The target was an S1 RNA-binding domain-containing protein from Bacillales, possibly a single domain of the full protein.

Target sequence: MNDIKEGDKVTGEVQQVEDKQVVVHINGGKFNGIIPISQLSTHHIESPSEVVKVGDEVEAYVTKIEFDEENDSGAYILSK

The binder was an antibody Fv with a heavy chain (HC) and a light chain (LC), each numbered sequentially and not by an antibody scheme.

Starting design: VH: EVQLVQSGAEVKKPGASVKVSCKASGYTFTFFFIYWVRQAPGQGLEWIGEIDAGNGRTNFNEKFKSRATLTVDTSTSTAYLELSSLRSEDTAVYYCARDVLRLYWGQGTLVTVSS VL: DIQMTQSPSSLSASVGDRVTITCKASQNIRNFLAWFQQKPGKAPKGLIRSATTLLSGVPSRFSGSGSGTDFTLTISSLQPEDFATYYCQQYNSSPWTFGQGTKVEIK

In silico complex, binder last:
């Protein structure tokens, strides 16, 4: 069931912490989630590693689904 | 569909300034950094700097810091690079990109600086 | 500044060949390494981030490996659309610097 849509609250696990984003495995999702650094915290942070680490459970909202039809690939753009 | 569309080619004299625009669509502009690079004819790529579209914070290659200005207009989802005190070695194609994944790039803007 | 040195500067290959491009950093950059493809007259296109992670929409014949100072981009079976120039970029330390490029030409 890949019924995840914009506005949904989703849960998952931090898979990778990068310089300007966090990659999340989304429970029940067809694609990975991406949390941009701007969407990780209500206060300013210089790095995502200040607030999350690999393996953390996260809860976030889907703000946009970016889909690439050519390769049947995509990402959920998330906000905490 | 995510798109970045840049302003047209420019011809400038040494000492002038140029302002290149980069209009974004298809995503939430304020969530991401905009990344600026340039490429001189027949040469590789050179990073100029970046700007957080949500709050205007910037990070620059020190080489450009005294001459480059990065700004955004969130009401039009547009980023700008202004480069002043132009020299002939500033002749290049200037690109914007959405920083996350560096997957989405503008089409480039040729700036030619000649006497 | 961290120098990024690519090898080779150019190569000729046939469709179906396995192509290997290397990138060497002058300092440890951990895994903060990206690969880009650029065709003549076009903007660069991202392929790989974090040394090994394929970007969305990039064909699985592309793969990246390495960490620290030595990195490799591999195209397992070259396709006609893969004839292009390839660049690595480090984003470990400012200024973020690119390799000089590797041109992949048809044999």
């Amino acid at each position: 069931m890949n019924d995840i849509k914009e506005g949904d609250k989703v849960t998952g696990e931090v898979q990778q912490v990068e310089d300007k984003q966090v990659v999340v495995h989304i429970n029940g999702g067809k694609f990975n989630g991406i949390i941009p650094i701007s969407q990780l915290s209500t206060h300013h942070i210089e790095s995502p590693s200040e607030v999350v680490k690999v393996g953390d459970e996260v809860e976030a909202y889907v703000t946009k689904i970016e889909f690439d039809e050519e390769n049947d690939s995509g990402a959920y753009i998330l906000s905490k | 569909e995510v798109q970045l569309v840049q302003s047209g080619a420019e011809v400038k004299k040494p000492g002038a300034s140029v302002k290149v625009s980069c209009k974004a669509s298809g995503y939430t502009f304020t969530f991401f950094f905009i990344y600026w690079v340039r490429q001189a004819p027949g040469q590789g790529l050179e990073w100029i700097g970046e700007i957080d579209a949500g709050n205007g914070r910037t990070n620059f290659n020190e080489k450009f810091k005294s001459r480059a200005t990065l700004t955004v207009d969130t009401s039009t989802s547009t980023a700008y690079l202004e480069l002043s005190s132009l020299r002939s070695e500033d002749t290049a194609v200037y690109y914007c990109a959405r920083d996350v994944l560096r997957l989405y790039w503008g089409q480039g803007t040729l700036v030619t600086v000649s006497s | 500044d961290i120098q990024m040195t690519q090898s080779p500067s150019s190569l000729s290959a046939s469709v179906g060949d396995r192509v290997t491009i290397t990138c060497k950093a002058s300092q440890n950059i951990r895994n903060f390494l990206a690969w880009f493809q650029q065709k003549p007259g076009k903007a660069p296109k991202g392929l790989i981030r974090s040394a090994t992670t394929l970007l969305s929409g990039v064909p699985s014949r592309f793969s990246g490996s390495g960490s620290g100072t030595d990195f490799t981009l591999t195209i397992s079976s070259l396709q006609p659309e893969d004839f292009a120039t390839y660049y690595c970029q480090q984003y470990n330390s400012s200024p973020w610097t690119f390799g000089q490029g590797t041109k992949v030409e048809i044999k």

The site lay mostly on the target's strands and loops. It included a polar, charged stretch from Gln16 to Gln21, the hydrophobic residues Val23, Ile34, Pro36, Ala75 and Ile77, and further acidic side chains at Glu46, Glu66 and Asp68. Every structure described here, and every rise, fall or lack of change in binding, was computed rather than measured.

The first round tried HC F32P in CDR-H1, where the phenylalanine rested against target Pro36 and Ile77. The F32P form was predicted to grip the target far less tightly than the starting design, which remained the current lead. No reliable bound structure emerged. Proline removes the aromatic ring and restricts the backbone, and either effect could have been responsible.

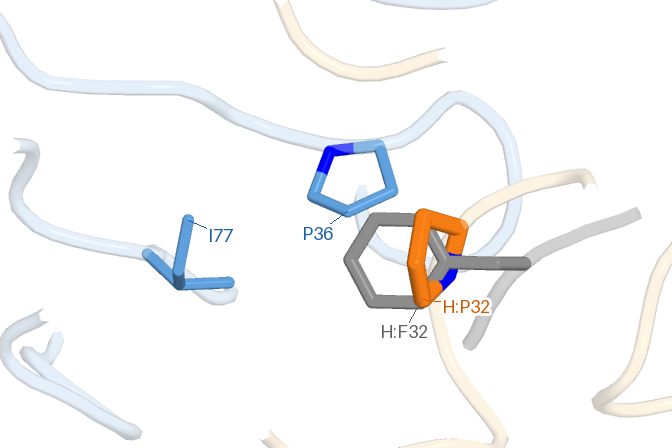
HC F32P is shown with the old side chain in gray, the new one in orange, and target Pro36 and Ile77 in blue. Dashes in these pictures mark polar contacts in a single prediction; some don't hold up in repeat predictions, and the text doesn't count them.

Round two tested LC R49N. This framework arginine lay against target Glu18 and formed a salt bridge with it. R49N was computed to be about binding-neutral and was not kept. The asparagine only grazed target Glu18 and Gln21, which suggested that the salt bridge was dispensable. Exposed charge pairs often add little, because water already solvates both partners well.

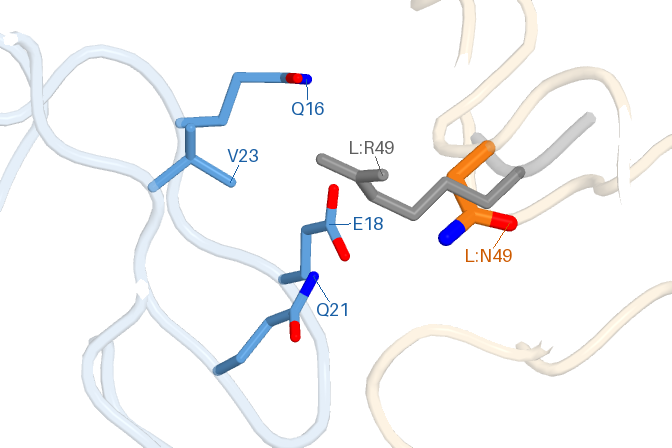
LC R49N is shown with target Gln16, Glu18, Gln21 and Val23.

In round three, LC S50G removed a CDR-L2 side chain at a position hydrogen-bonded to target Gln16 and Glu18. The predicted call for S50G was that binding was roughly flat, and the current lead stayed. Glycine made no lasting contact with the target, so the serine's hydrogen bonds probably contributed little overall.

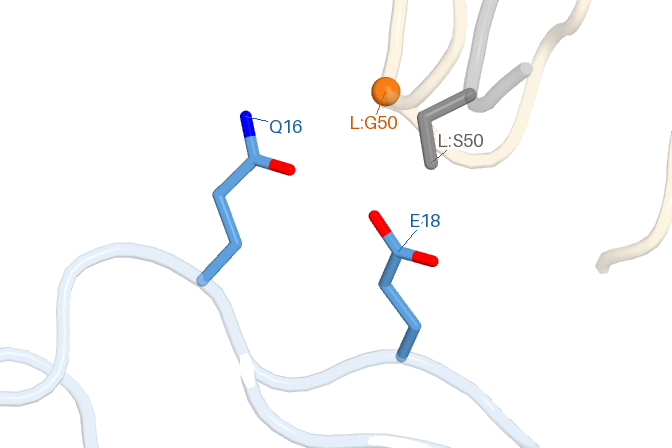
LC S50G is shown with target Gln16 and Glu18.

Round four brought HC F31L. In CDR-H1, Phe31 pressed against target Gln39 and Thr63 and made a backbone hydrogen bond to target Ser38. F31L left the Fv a weaker binder in the prediction and was dropped. The mutant could not be placed on the target with confidence. Leucine is hydrophobic but lacks a flat ring, so hydrophobicity alone seemed insufficient here.

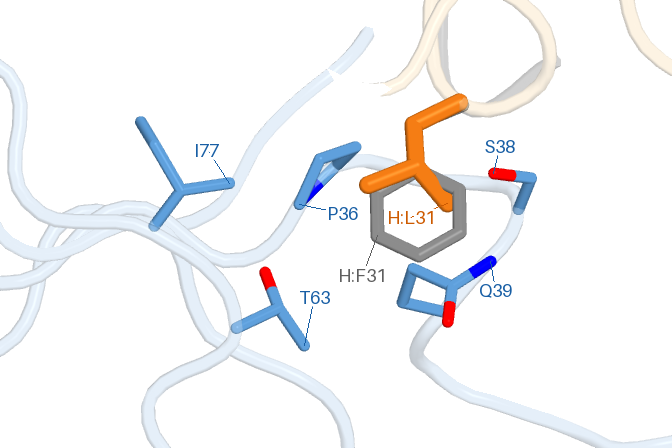
HC F31L is shown with target Pro36, Ser38, Gln39, Thr63 and Ile77.

Round five tried HC G26P, at a CDR-H1 glycine that only brushed target Lys64. The G26P form was expected to grip about as tightly as the current lead and was not adopted. Proline kept the same faint contact. This peripheral position apparently accepted a stiffer backbone without profiting from it.

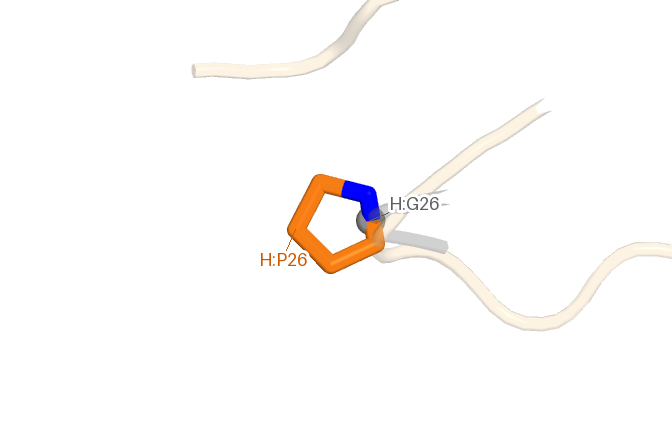
HC G26P is shown with no target residue near enough to be drawn.

In round six, HC F31T put a small, branched, polar residue in place of the ring lying against target Gln39 and Thr63. F31T was a large predicted loss for binding, and the phenylalanine stayed. No dependable arrangement of the complex was found. Threonine was probably too short to cover the surface that the ring had occupied.

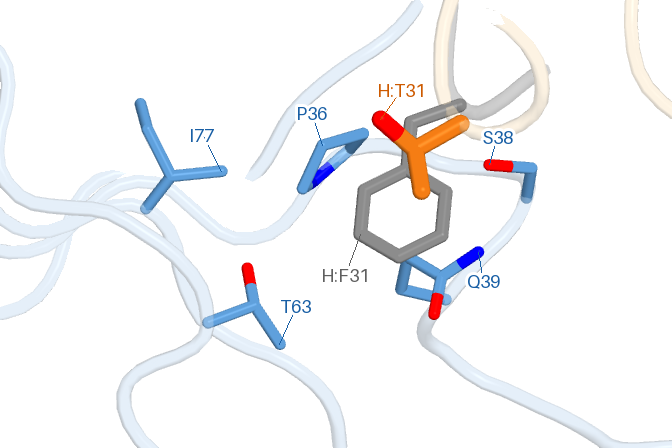
HC F31T is shown with target Pro36, Ser38, Gln39, Thr63 and Ile77.

Round seven tested HC F31W, offering a larger aromatic group where phenylalanine met target Gln39 and Thr63. The computed call for W at this position was that binding was sharply down, so it was discarded. Its contacts could not be established. Aromatic character was evidently not enough, and the bulkier indole may not have fitted the available space.

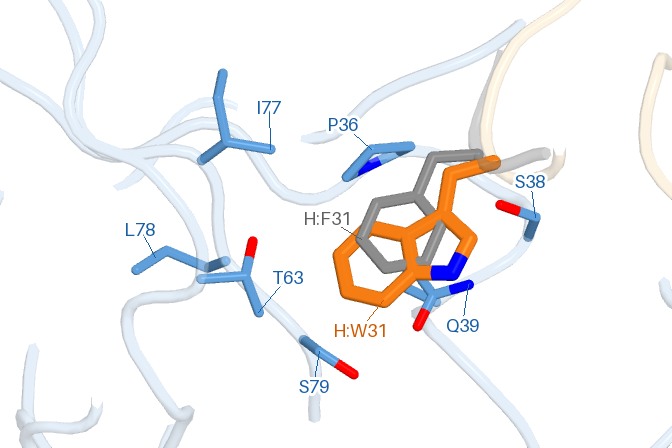
HC F31W is shown with target Pro36, Ser38, Gln39, Thr63, Ile77, Leu78 and Ser79.

Round eight moved to CDR-H3 with HC R102K, where the arginine had only marginal contact with target Asp19. R102K left the Fv an about equally good binder in the prediction and was not carried forward. Lysine kept the positive charge but found no steady partner on the target, consistent with there having been little contact to lose.

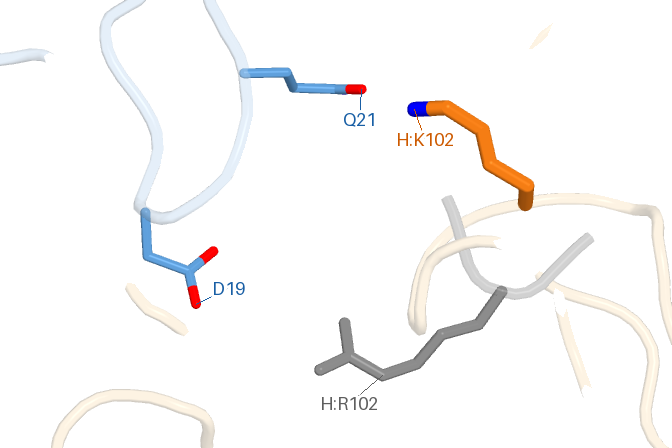
HC R102K is shown with target Asp19 and Gln21.

In round nine, HC F32Y added a hydroxyl to the ring that sat on target Pro36 and Ile77. The F32Y form was predicted to hold the target much less tightly and was set aside. Its position on the target was uncertain. One plausible explanation is that this hydrophobic patch offered the hydroxyl neither room nor a hydrogen-bonding partner.

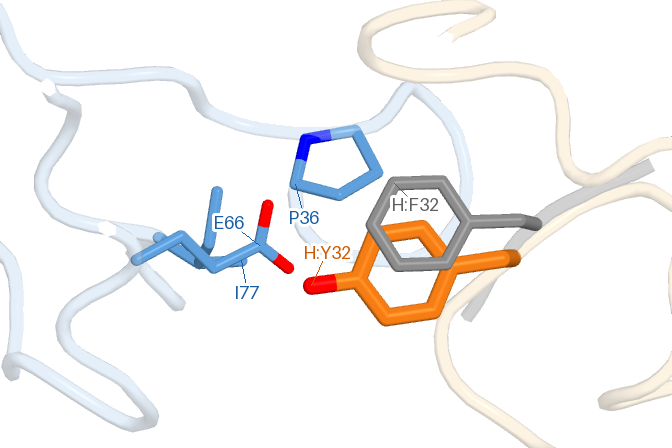
HC F32Y is shown with target Pro36, Glu66 and Ile77.

Round ten tried LC R49V, replacing the arginine paired with target Glu18. R49V was a computed loss for binding, and the current lead stood. No trustworthy bound structure was obtained. Since asparagine had given up the same salt bridge at no clear cost, the likelier problem was valine itself, a branched hydrophobic residue facing a polar part of the target.

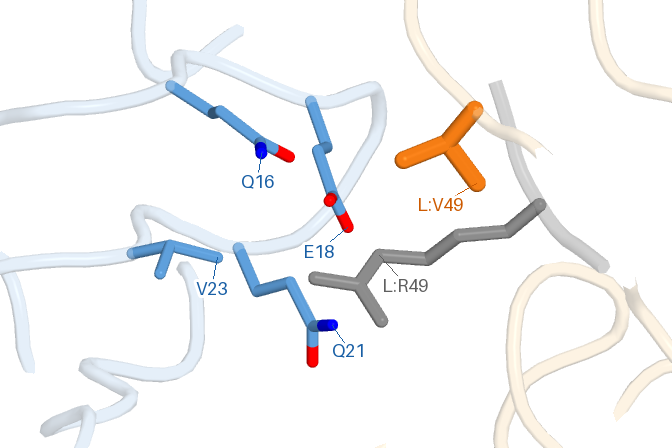
LC R49V is shown with target Gln16, Glu18, Gln21 and Val23.

In round eleven, HC F31A cut the side chain touching target Gln39 and Thr63 back to a methyl group. The predicted call for F31A was that binding was far down, and it was rejected. The complex had no well-defined geometry. Alanine can still make backbone hydrogen bonds, so the result pointed to the ring as the important feature.

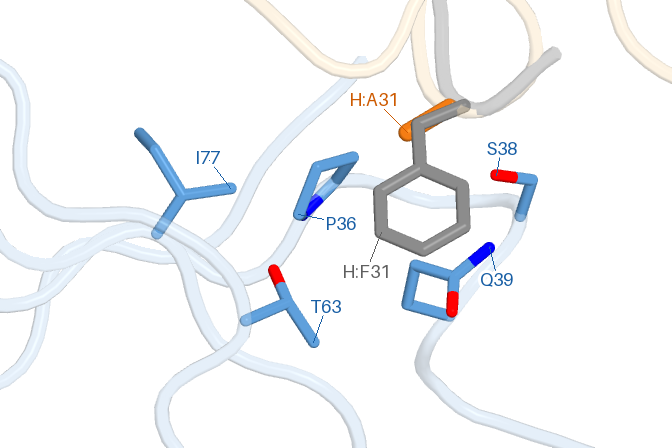
HC F31A is shown with target Pro36, Ser38, Gln39, Thr63 and Ile77.

Round twelve tested HC D99E in CDR-H3. The aspartate formed a salt bridge with target Lys20 but also sat close to the like charge of target Asp19. D99E left the Fv a stronger predicted binder and became the current lead. The glutamate lay against Lys20, with neither the salt bridge nor the close approach to Asp19. Its extra methylene may have moved the carboxylate enough to ease repulsion while preserving contact.

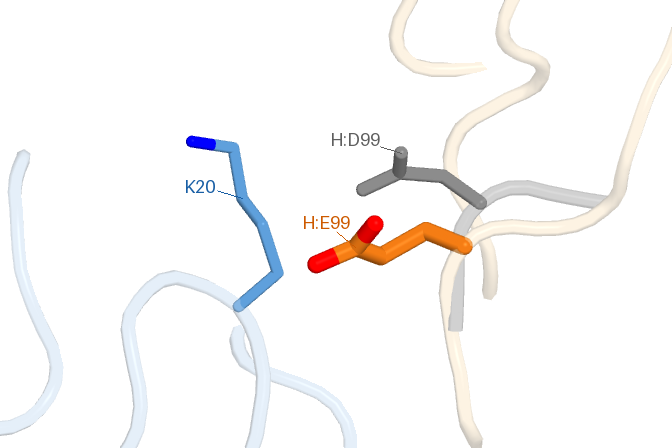
HC D99E is shown with target Lys20.

On that background, round thirteen added LC F32L. This CDR-L1 phenylalanine only skimmed target Val17, Glu18 and Asp19. The F32L form was modelled as gripping more tightly, making HC D99E + LC F32L the current lead. Leucine settled against target Gln16, and LC Tyr91 gained contact with target Glu18, while LC Ser50 lost its hydrogen bond to Glu18. Replacing a poorly engaged ring with a smaller side chain may have let the light chain fit more closely.

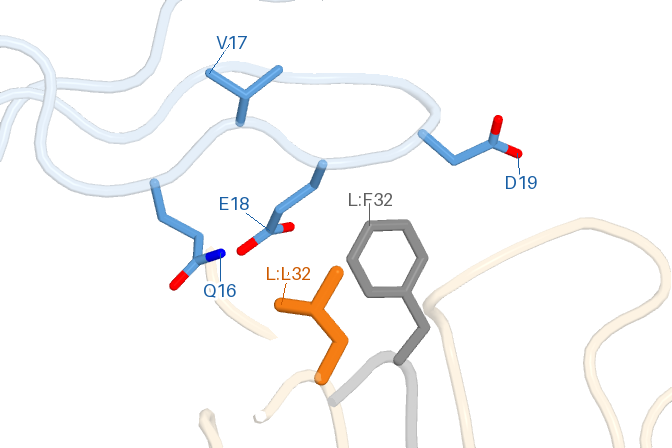
LC F32L is shown with target Gln16, Val17, Glu18 and Asp19.

Round fourteen tried HC F31N. In the current lead, this phenylalanine touched target Pro36 as well as Gln39 and Thr63, and retained its backbone hydrogen bond to Ser38. F31N was a large computed loss for binding and was not kept. The mutant had no convincing placement. A small polar amide presumably could not replace the broad nonpolar face of the ring.

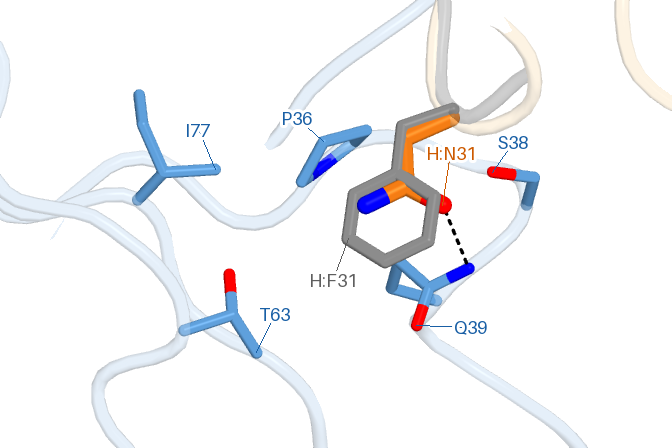
HC F31N is shown with target Pro36, Ser38, Gln39, Thr63 and Ile77.

In round fifteen, LC S94T added a methyl group to a CDR-L3 serine hydrogen-bonded to target Asp19. The predicted call for S94T was that binding was down, so serine stayed. Threonine made no stable target contact, although LC Trp96 now leaned on Asp19. The branch may have turned the hydroxyl away from its partner, a cost that the tryptophan contact apparently did not repay.

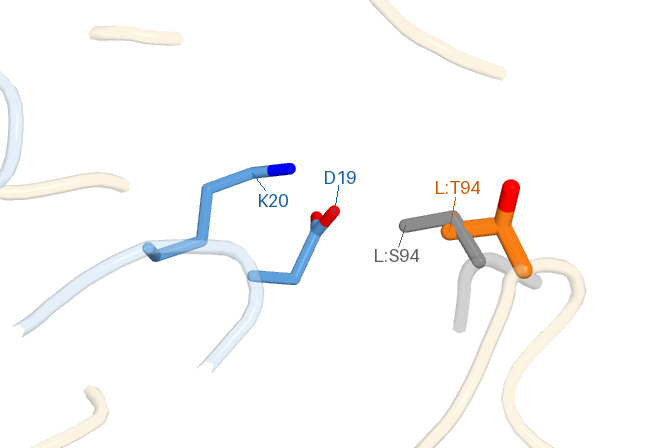
LC S94T is shown with target Asp19 and Lys20.

Round sixteen tested HC V100S. This CDR-H3 valine made only glancing contact with target Gln21, Ile34, Glu66, Ala75 and Ile77. V100S left the Fv a stronger binder in the prediction and joined HC D99E + LC F32L in the current lead. The serine made a backbone hydrogen bond to target Gln21. HC Phe32 gained packing against target Ile34, and HC Leu101 against target Asn32 and Ala75, while HC Phe31 lost its packing with target Pro36. The smaller, unbranched residue probably let the loop settle so that its neighbors fitted better.

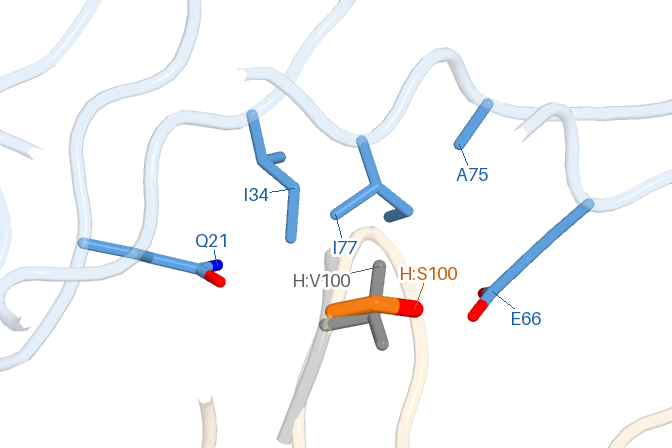
HC V100S is shown with target Gln21, Ile34, Glu66, Ala75 and Ile77.

Round seventeen tried LC S50N, at a serine that by then only brushed target Gln16. The S50N form was predicted to grip far less tightly and was dropped. Asparagine pressed against Gln16 and HC Phe31 regained target Pro36, but packing was lost between HC Phe32 and target Ile34, HC Glu99 and target Gln21, and HC Leu101 and target Asn32. Glycine had been tolerated here earlier, so the added bulk may have shifted the Fv and loosened the heavy chain's fit.

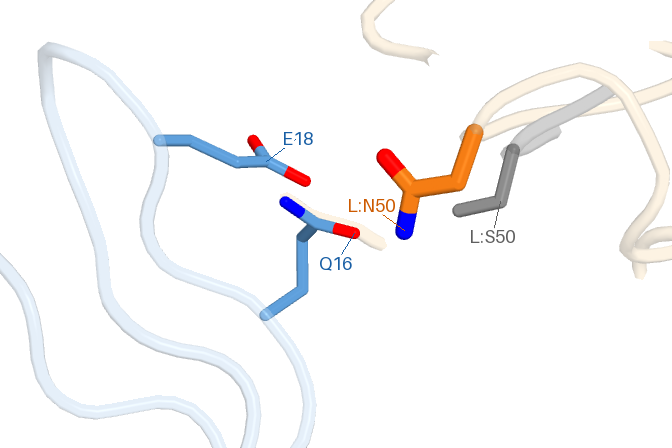
LC S50N is shown with target Gln16 and Glu18.

The best design overall was HC D99E + HC V100S + LC F32L. It was predicted to bind far better than the starting design, and its interface was modelled with confidence.

Final design: VH: EVQLVQSGAEVKKPGASVKVSCKASGYTFTFFFIYWVRQAPGQGLEWIGEIDAGNGRTNFNEKFKSRATLTVDTSTSTAYLELSSLRSEDTAVYYCARESLRLYWGQGTLVTVSS VL: DIQMTQSPSSLSASVGDRVTITCKASQNIRNLLAWFQQKPGKAPKGLIRSATTLLSGVPSRFSGSGSGTDFTLTISSLQPEDFATYYCQQYNSSPWTFGQGTKVEIK

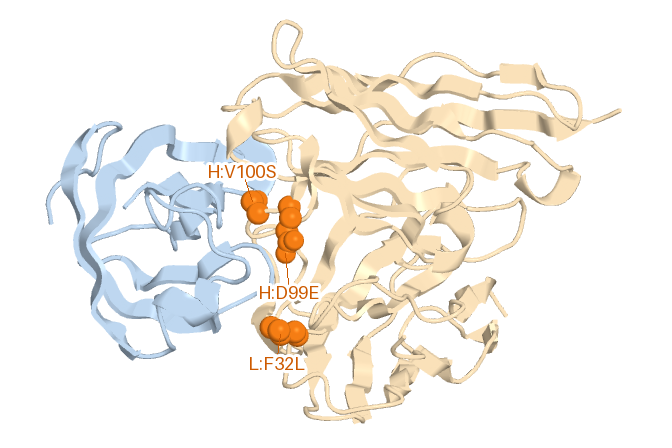
The whole final complex is shown with the target in pale blue, the binder in pale orange, and the side chains changed from the start as orange spheres.

For this target, the predictions favored phenylalanine at both HC 31 and HC 32, the first against target Gln39 and Thr63 and the second on target Ile34, Pro36 and Ile77. Every replacement tried, even an aromatic one, lowered predicted binding. In CDR-H3 they favored glutamate at HC 99 and a small serine at HC 100, with HC Leu101 covering target Val23, Asn32, Ile34 and Ala75. On the light chain they favored leucine at LC 32 against target Gln16, a very small residue at LC 50, and serine over threonine at LC 94.

Salt bridges completed the modelled interface, joining HC Glu50 to target Lys20, HC Arg57 to target Glu46, HC Arg98 to target Glu66, HC Arg102 to target Asp68, and LC Arg49 to target Glu18. Most were never tested directly, and the charge match remained imperfect, with HC Glu50 near target Asp19 and HC Glu99 near target Glu18. Overall, the predictions favored modest changes in length or bulk at loosely fitted or electrostatically strained positions, and they argued against replacing either of the HC 31 and HC 32 rings, enlarging LC 50, or putting a branched hydrophobic residue at LC 49.